Substitutions in a nanobody against a Pseudomonas Sel1 repeat protein

The target is a Sel1 repeat family protein from Pseudomonas.

Target sequence: MDDDVIIAKAQELLDSGSAREAHLLIQPLLNASQPDALFLYSTYSVDRNESNEEFERRSIALLTKASTLGHAGATFVLTGYYDSGDMVLMDKPYVAQLCKRAADGGHITAKLIHGLDLFYGANGIRQEKAMGRRLVEEAAQDGVDGALERLQELDSR

Starting nanobody, numbered sequentially along the chain: EVQLLESGGGEVQPGGSLRLSCAASGFIIEYNEMSWYRQAPGKQREWVSVIRVKGRTKYAESVKGRFTISRDNAKNTLYLQMSSLRAEDTAVYYCARTFFDKFYSLKLSWGQGTLVTVKP

Structure prediction before any mutation:
Amino acid sequence: MDDDVIIAKAQELLDSGSAREAHLLIQPLLNASQPDALFLYSTYSVDRNESNEEFERRSIALLTKASTLGHAGATFVLTGYYDSGDMVLMDKPYVAQLCKRAADGGHITAKLIHGLDLFYGANGIRQEKAMGRRLVEEAAQDGVDGALERLQELDSR
Amino acid sequence: EVQLLESGGGEVQPGGSLRLSCAASGFIIEYNEMSWYRQAPGKQREWVSVIRVKGRTKYAESVKGRFTISRDNAKNTLYLQMSSLRAEDTAVYYCARTFFDKFYSLKLSWGQGTLVTVKP
């Protein structure tokens, strides 16, 4: 069975309240460090004895592992945590690095954010207007909310 | 089909209390991060409070100590207990579910909202 099909079935089980069944279903993928499964397991808990602190630690560990394995989605989710200091110590410079990595990996919202950093030379990113505009345009083509408006702003100056 | 239905809004005097409810269907709130947002007339929607998957709660500074988010997993219902209400709390209050779409972008599902009016 295709990994994508297994992950989709697990999400359906989670949505219906069958979290233990979903967890059993993805266990072989977790054992293989499949990045989408690592991401999915970062979002739920099946052990009622798991504390909030244990869950948060496990979630960050799973997201970090998935990100190291090239998962652009997990990389982008980490930007939010490091930007806010939620679950991790705030690290604004690292947010820009993670956002670039997520954009390079194809994450559509990260393309908009990193594209704007490139266009304006913001957040420690060396200014590259043409590359920045291209990423914002790609984000708009991908349907990222607000990207078309931002693209039009860049074209007007 | 995900649906969120808020209720419990109304008119109240300054210093009064209200309890908002949000009945959820199409997903299980226990396994989801759930939030309250509000939108005052002419202003942008702003975050009020969140309850995380394992029950940790967080609040906007403007409501800390006055509002309490909670949930009843057996009823699949989210609550916001509001006390010491002020005129600036007048807003439409929205229940929201956080999820990740197929592109791993953080998204919110919204309810229709319930109006809270704190009289001057």

All structures and changes in binding described here are computed predictions, with no measurement to confirm them.

The first design makes two nanobody substitutions, K54P in CDR2 and F103G in CDR3. K54 hydrogen-bonds to target S45 and the backbone of D47 and E50, while F103 rests on target I108 and bonds through its backbone to H107. The design scores far below the start, and no reliable binding pose emerges. Glycine may loosen CDR3, but the two effects cannot be separated here.

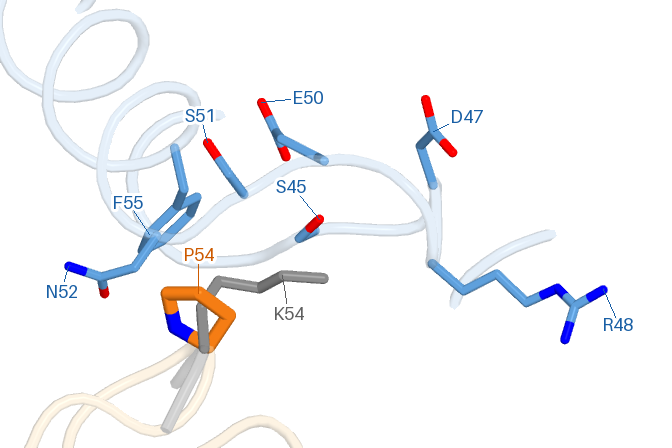
K54P overlaid on the earlier pose near target S45, E50 and F55, with the old side chain gray, the new one orange and target residues blue. These views use one predicted model apiece and draw its polar contacts as dashes; the discussion ignores those that don't recur across predictions.

Next comes I28A in CDR1, where isoleucine lies against target S16 and G17. This design is predicted to bind better and becomes the running best. A28 makes a backbone-to-backbone hydrogen bond with target D15, which suggests that a smaller side chain lets the loop settle closer.

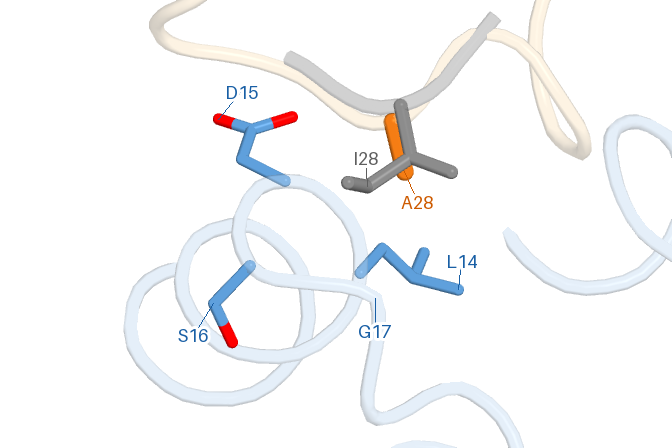
I28A beside target D15, S16 and G17.

T98S and L108F change two CDR3 residues that have no consistent contact with the target. The design scores level with the running best and is not kept. Neither new residue engages the target, which probably explains the indifference.

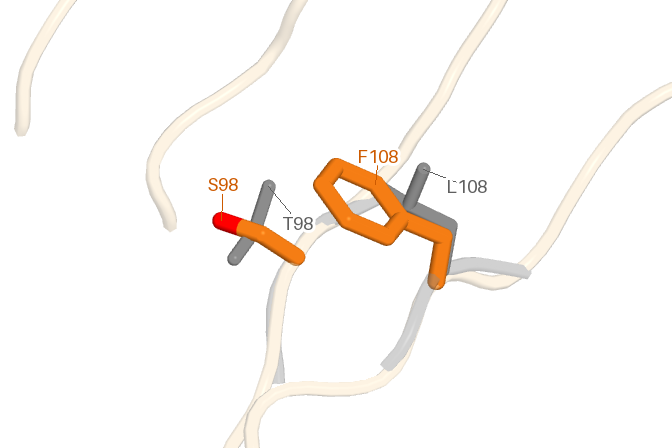
T98S and L108F, with no target residue near enough to draw.

Another design pairs R56K in CDR2 with Y104F in CDR3. R56 forms a salt bridge with target E56, and Y104 hydrogen-bonds to target D36 and H71. Predicted binding is about the same, so the running best stands. Lysine preserves the bridge. Phenylalanine loses the hydroxyl's bonds but still sits against target F39, H71 and G73, and its backbone bonds to H107. The ring seems to matter more than the hydroxyl.

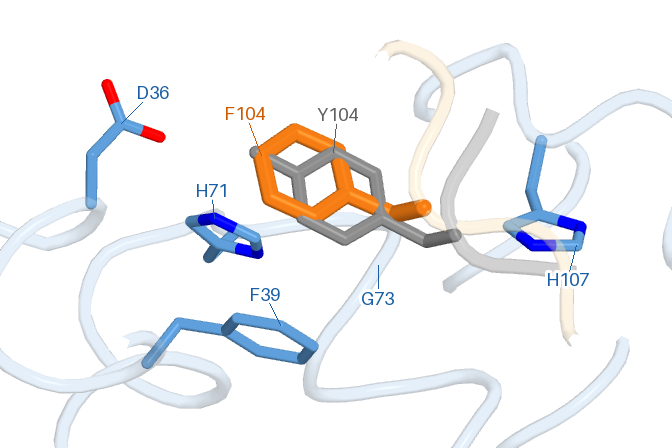
Y104F among target D36, F39, H71, G73 and H107.

N32Y replaces a CDR1 residue with no lasting target contact, while R52K alters a CDR2 arginine paired with target D86. The design scores above the running best, and both substitutions carry forward. Y32 hydrogen-bonds to target Q11 and D15, and K52 keeps the salt bridge. Tyrosine's longer reach plausibly helps, though it is not tested alone. The gain comes even though nanobody R97 loses its bridge to D15 and nanobody E33 now sits near the like-charged D86.

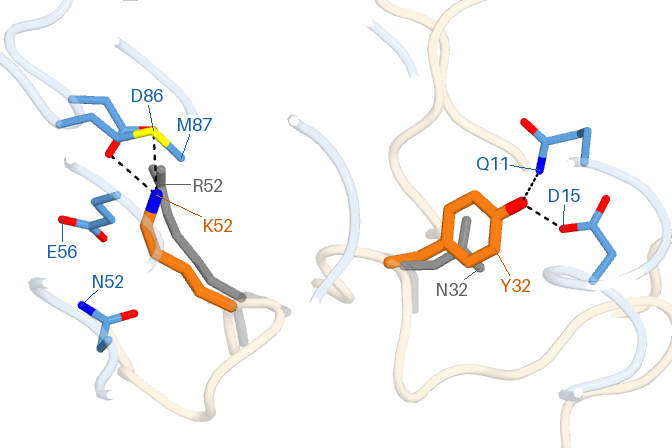
N32Y and R52K with target Q11, D15 and D86.

Y32H and F100L follow. Y32 has those bonds to target Q11 and D15, and F100 in CDR3 covers target F39 and V77. The design is predicted to bind worse and is dropped. Histidine only grazes D15, leucine reaches F39 but not V77, and nanobody Y104 loses its bond to target H71. Either replacement may be too short for its site.

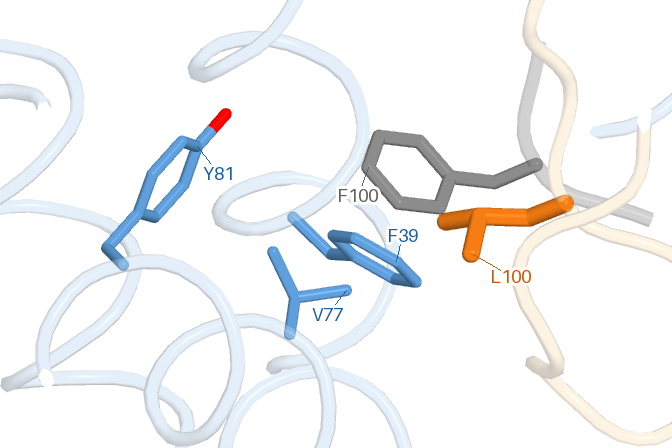
F100L beside target F39, V77 and Y81.

R56N removes the charge from a residue that leans on target N52 and pairs with E56. The design scores about even with the running best, which keeps its arginine. Asparagine still touches N52, and nanobody K52 picks up the bridge to E56, perhaps compensating, while nanobody K58 loses its bridge to target D86.

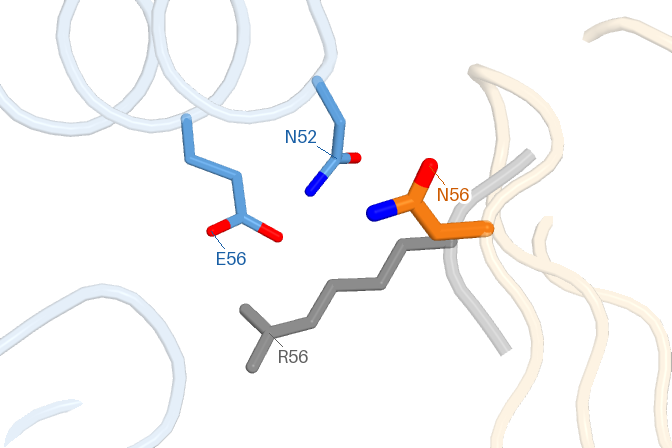
R56N beside target N52 and E56.

K107R changes a CDR3 lysine that by now only brushes target D145. Predicted binding is essentially unchanged, and the substitution is left behind. Arginine does form a salt bridge with D145, but such a pair may gain little over leaving both charges in water.

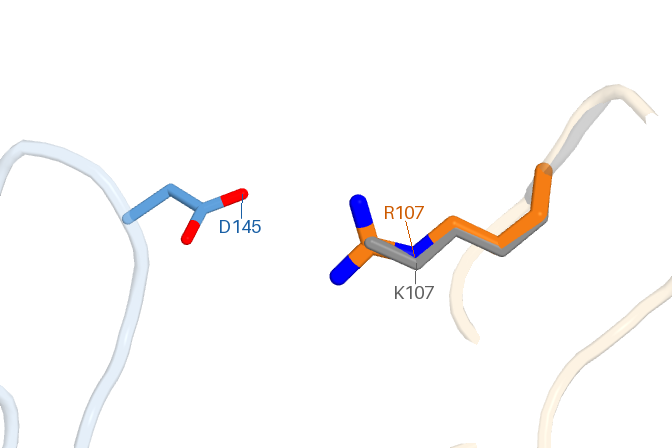
K107R beside target D145.

The next design combines Y31R in CDR1 with K54T. Y31 lies across target G17, A19 and Y44, and K54 bonds to the target stretch from S45 to E50. It scores far below the running best. Without a trustworthy pose, there are no new contacts to interpret. Putting a charge on the uncharged patch under Y31 could be costly, though threonine may also contribute.

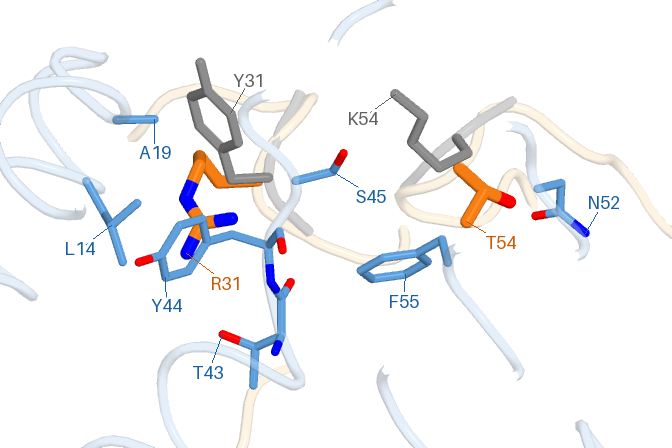
Y31R and K54T overlaid on the earlier pose, with target A19, Y44, S45 and F55.

Y32R and V53L replace the tyrosine bonded to target Q11 and D15 and a CDR2 valine resting on target F55. The design is predicted to bind far worse and is set aside. R32 trades tyrosine's hydrogen bonds for a salt bridge with D15, and L53 touches both Y44 and F55 on the target. These reasonable-looking contacts do not explain so large a drop.

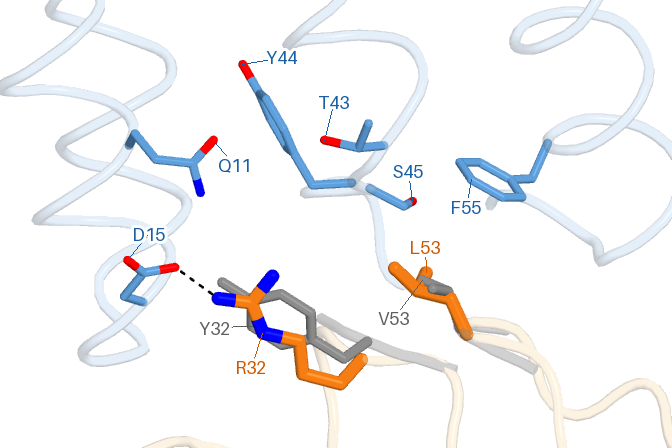
Y32R and V53L with target Q11, D15, Y44 and F55.

K54P now appears alongside S105N in CDR3. K54 still bonds to target S45, D47 and E50, and S105 bonds to target T109. This design scores above the running best and takes its place. Proline gives up lysine's hydrogen bonds but stays against target N52 and F55, and N105 keeps the bond to T109. Nanobody V53 gains contact with target Y44, the G55 backbone bonds to target N52, and Y32 settles against target D15. Proline may stiffen CDR2 in a shape that fits. Its presence here also points to F103G as the likelier problem in the first design, although the surrounding sequence differs.

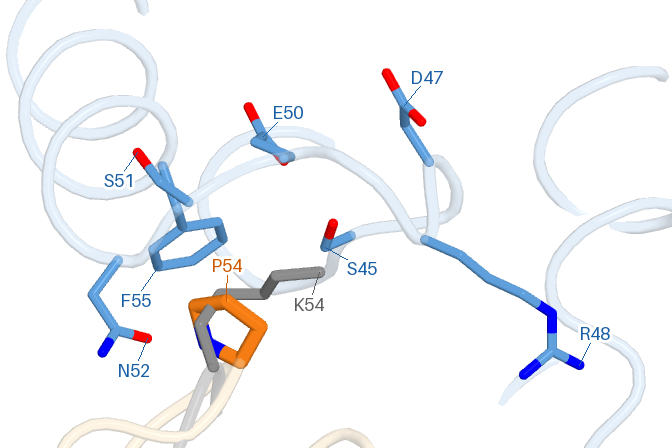
K54P near target S45, E50, N52 and F55.

K58Y and F100Y introduce two tyrosines. K58 in CDR2 hardly reaches target D86, while F100 sits on target F39 and V77. The design scores below the running best. Y58 finds no stable partner, Y100 keeps phenylalanine's contacts, and nanobody Y31 and V53 both lose touch with target Y44. A hydroxyl may suit the hydrophobic patch poorly, or Y58 may shift the fit.

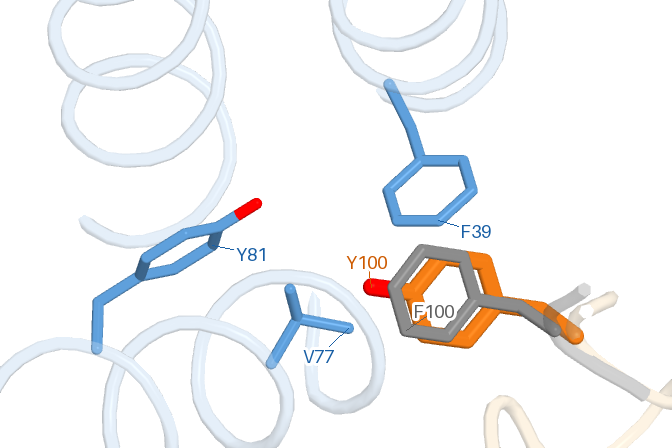
F100Y beside target F39, V77 and Y81.

F103T comes with K107R. F103 contacts target I108 through its ring and H107 through its backbone, and K107 skims target D145. The design is predicted to bind about as well as the running best and is not adopted. Threonine loses I108 but retains the backbone bond, and R107 scarcely meets D145. Backbone shape thus appears more important than the ring at position 103.

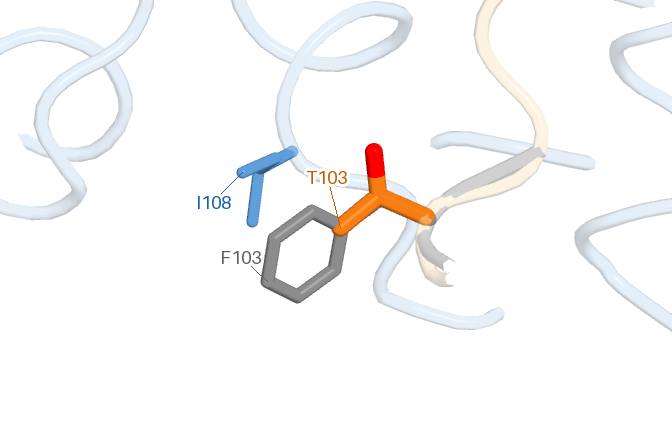
F103T beside target I108.

G55H adds a side chain to a CDR2 glycine whose backbone bonds to target N52. It scores on a par with the running best, so glycine stays. Histidine keeps that bond and adds both packing and a side-chain hydrogen bond to N52. The extra contact may only repay the cost of holding the side chain still.

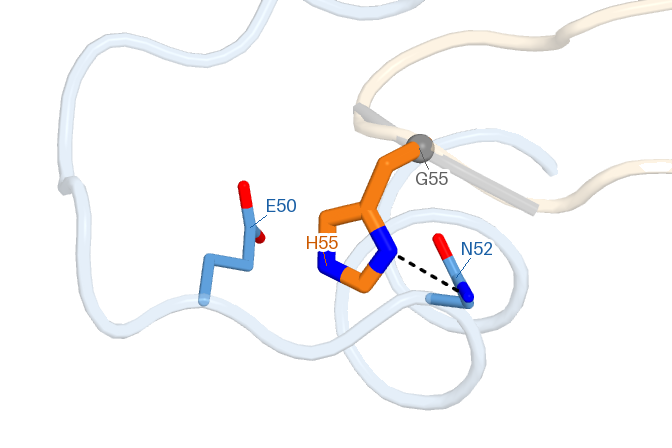
G55H near target E50 and N52.

G26S and Y104W change a CDR1 glycine at the fringe of target D15 and the tyrosine bonded to target D36 and H71. The design is predicted to bind worse. Tryptophan makes the same contacts phenylalanine did, but nanobody Y31 loses its packing against target Y44, as does Y32 against D15. Since losing the hydroxyl was tolerated earlier, tryptophan's bulk is a likelier cause, though G26S may share responsibility.

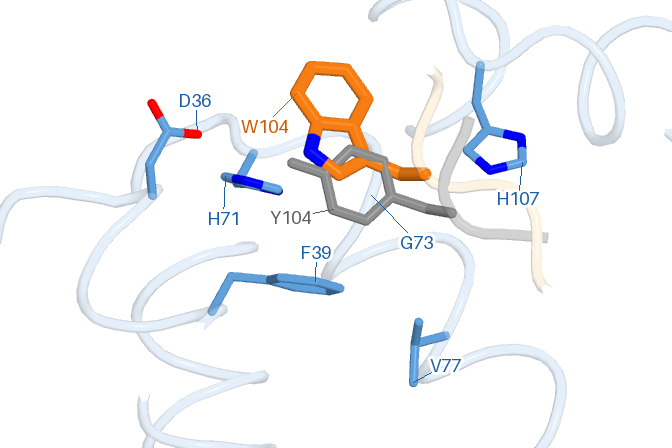
Y104W among target D36, F39, H71 and H107.

K52R and P54K restore two starting residues. K52 pairs with target D86, and P54 lies against target N52 and F55. The design scores below the running best. R52 holds the bridge and K54 recovers its hydrogen bonds, yet nanobody Y31 and V53 come away from target Y44. This fits the idea that loop shape outweighs lysine's bonds, although neither substitution is isolated.

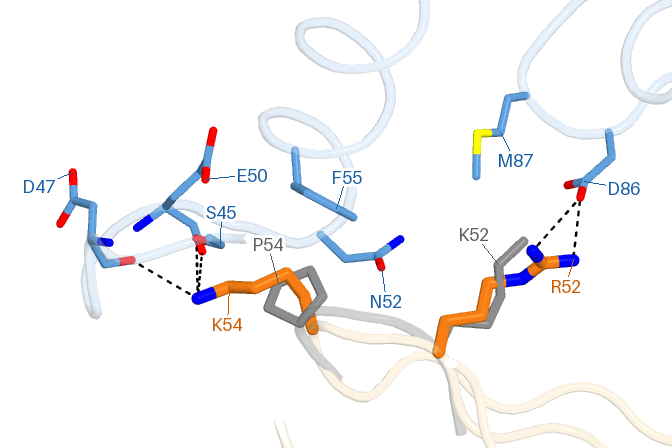
P54K and K52R with target S45, N52, F55 and D86.

R56K and K58Y are then combined. R56 now bridges to target E53 and E56 and contacts N52, while K58 is only just within reach of target D86. The design is predicted to bind far worse and is not kept. K56 pairs with E56 and D86, and Y58 hydrogen-bonds to D86. Nanobody K52 loses its bridge to D86 and V53 loses target Y44, despite some added contact in CDR3. R56K was tolerated earlier, so Y58 or the combination may be disrupting how CDR2 meets these acidic residues.

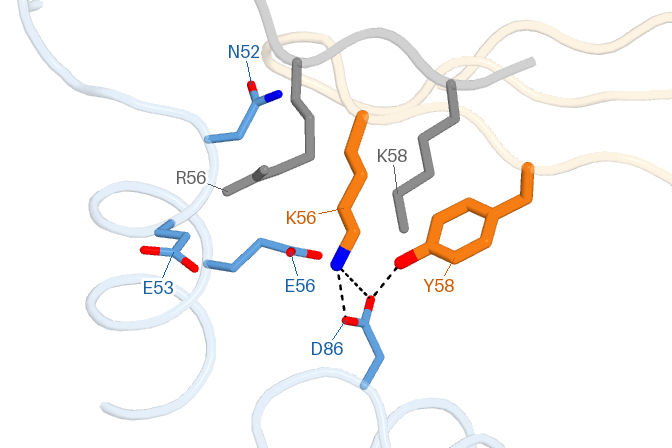
R56K and K58Y with target N52, E53, E56 and D86.

The best design overall carries I28A, N32Y, R52K, K54P and S105N, and is predicted to bind far better than the start.

Its sequence: EVQLLESGGGEVQPGGSLRLSCAASGFAIEYYEMSWYRQAPGKQREWVSVIKVPGRTKYAESVKGRFTISRDNAKNTLYLQMSSLRAEDTAVYYCARTFFDKFYNLKLSWGQGTLVTVKP

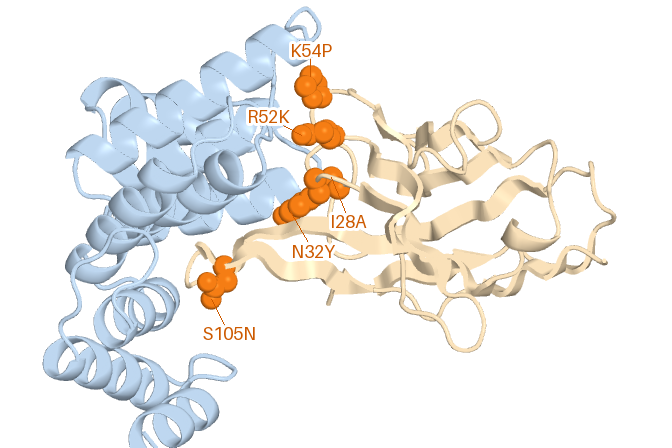
The final complex, with the target pale blue, the nanobody pale orange and side chains that differ from the start as orange spheres.

For this target, the predictions favor a binder that engages with all three loops. In CDR1, that means a small residue at 28, whose backbone can meet target D15, a tyrosine at 31 over target G17, A19 and Y44, and a tyrosine at 32 reaching target Q11 and D15. In CDR2, they favor positive charges at 52 and 56 facing target D86, E53 and E56, although an earlier design tolerates losing the charge at 56. Between them, compact V53 and P54 fit against target Y44, N52 and F55.

In CDR3, the predictions favor phenylalanine at 100 on target F39 and V77, and tyrosine or phenylalanine at 104. The best design also keeps a backbone bond from 103 to target H107 and a small polar residue at 105 for target T109.

The substitutions to avoid, all judged from paired changes, are arginine at 31 or 32, histidine at 32, tyrosine at 58, leucine or tyrosine at 100, glycine at 103 and tryptophan at 104. G26S, V53L and K54T share that suspicion. Extra contacts at 55 or 107 bring no predicted gain, whereas lost packing against target Y44 recurs among the designs predicted to bind worse.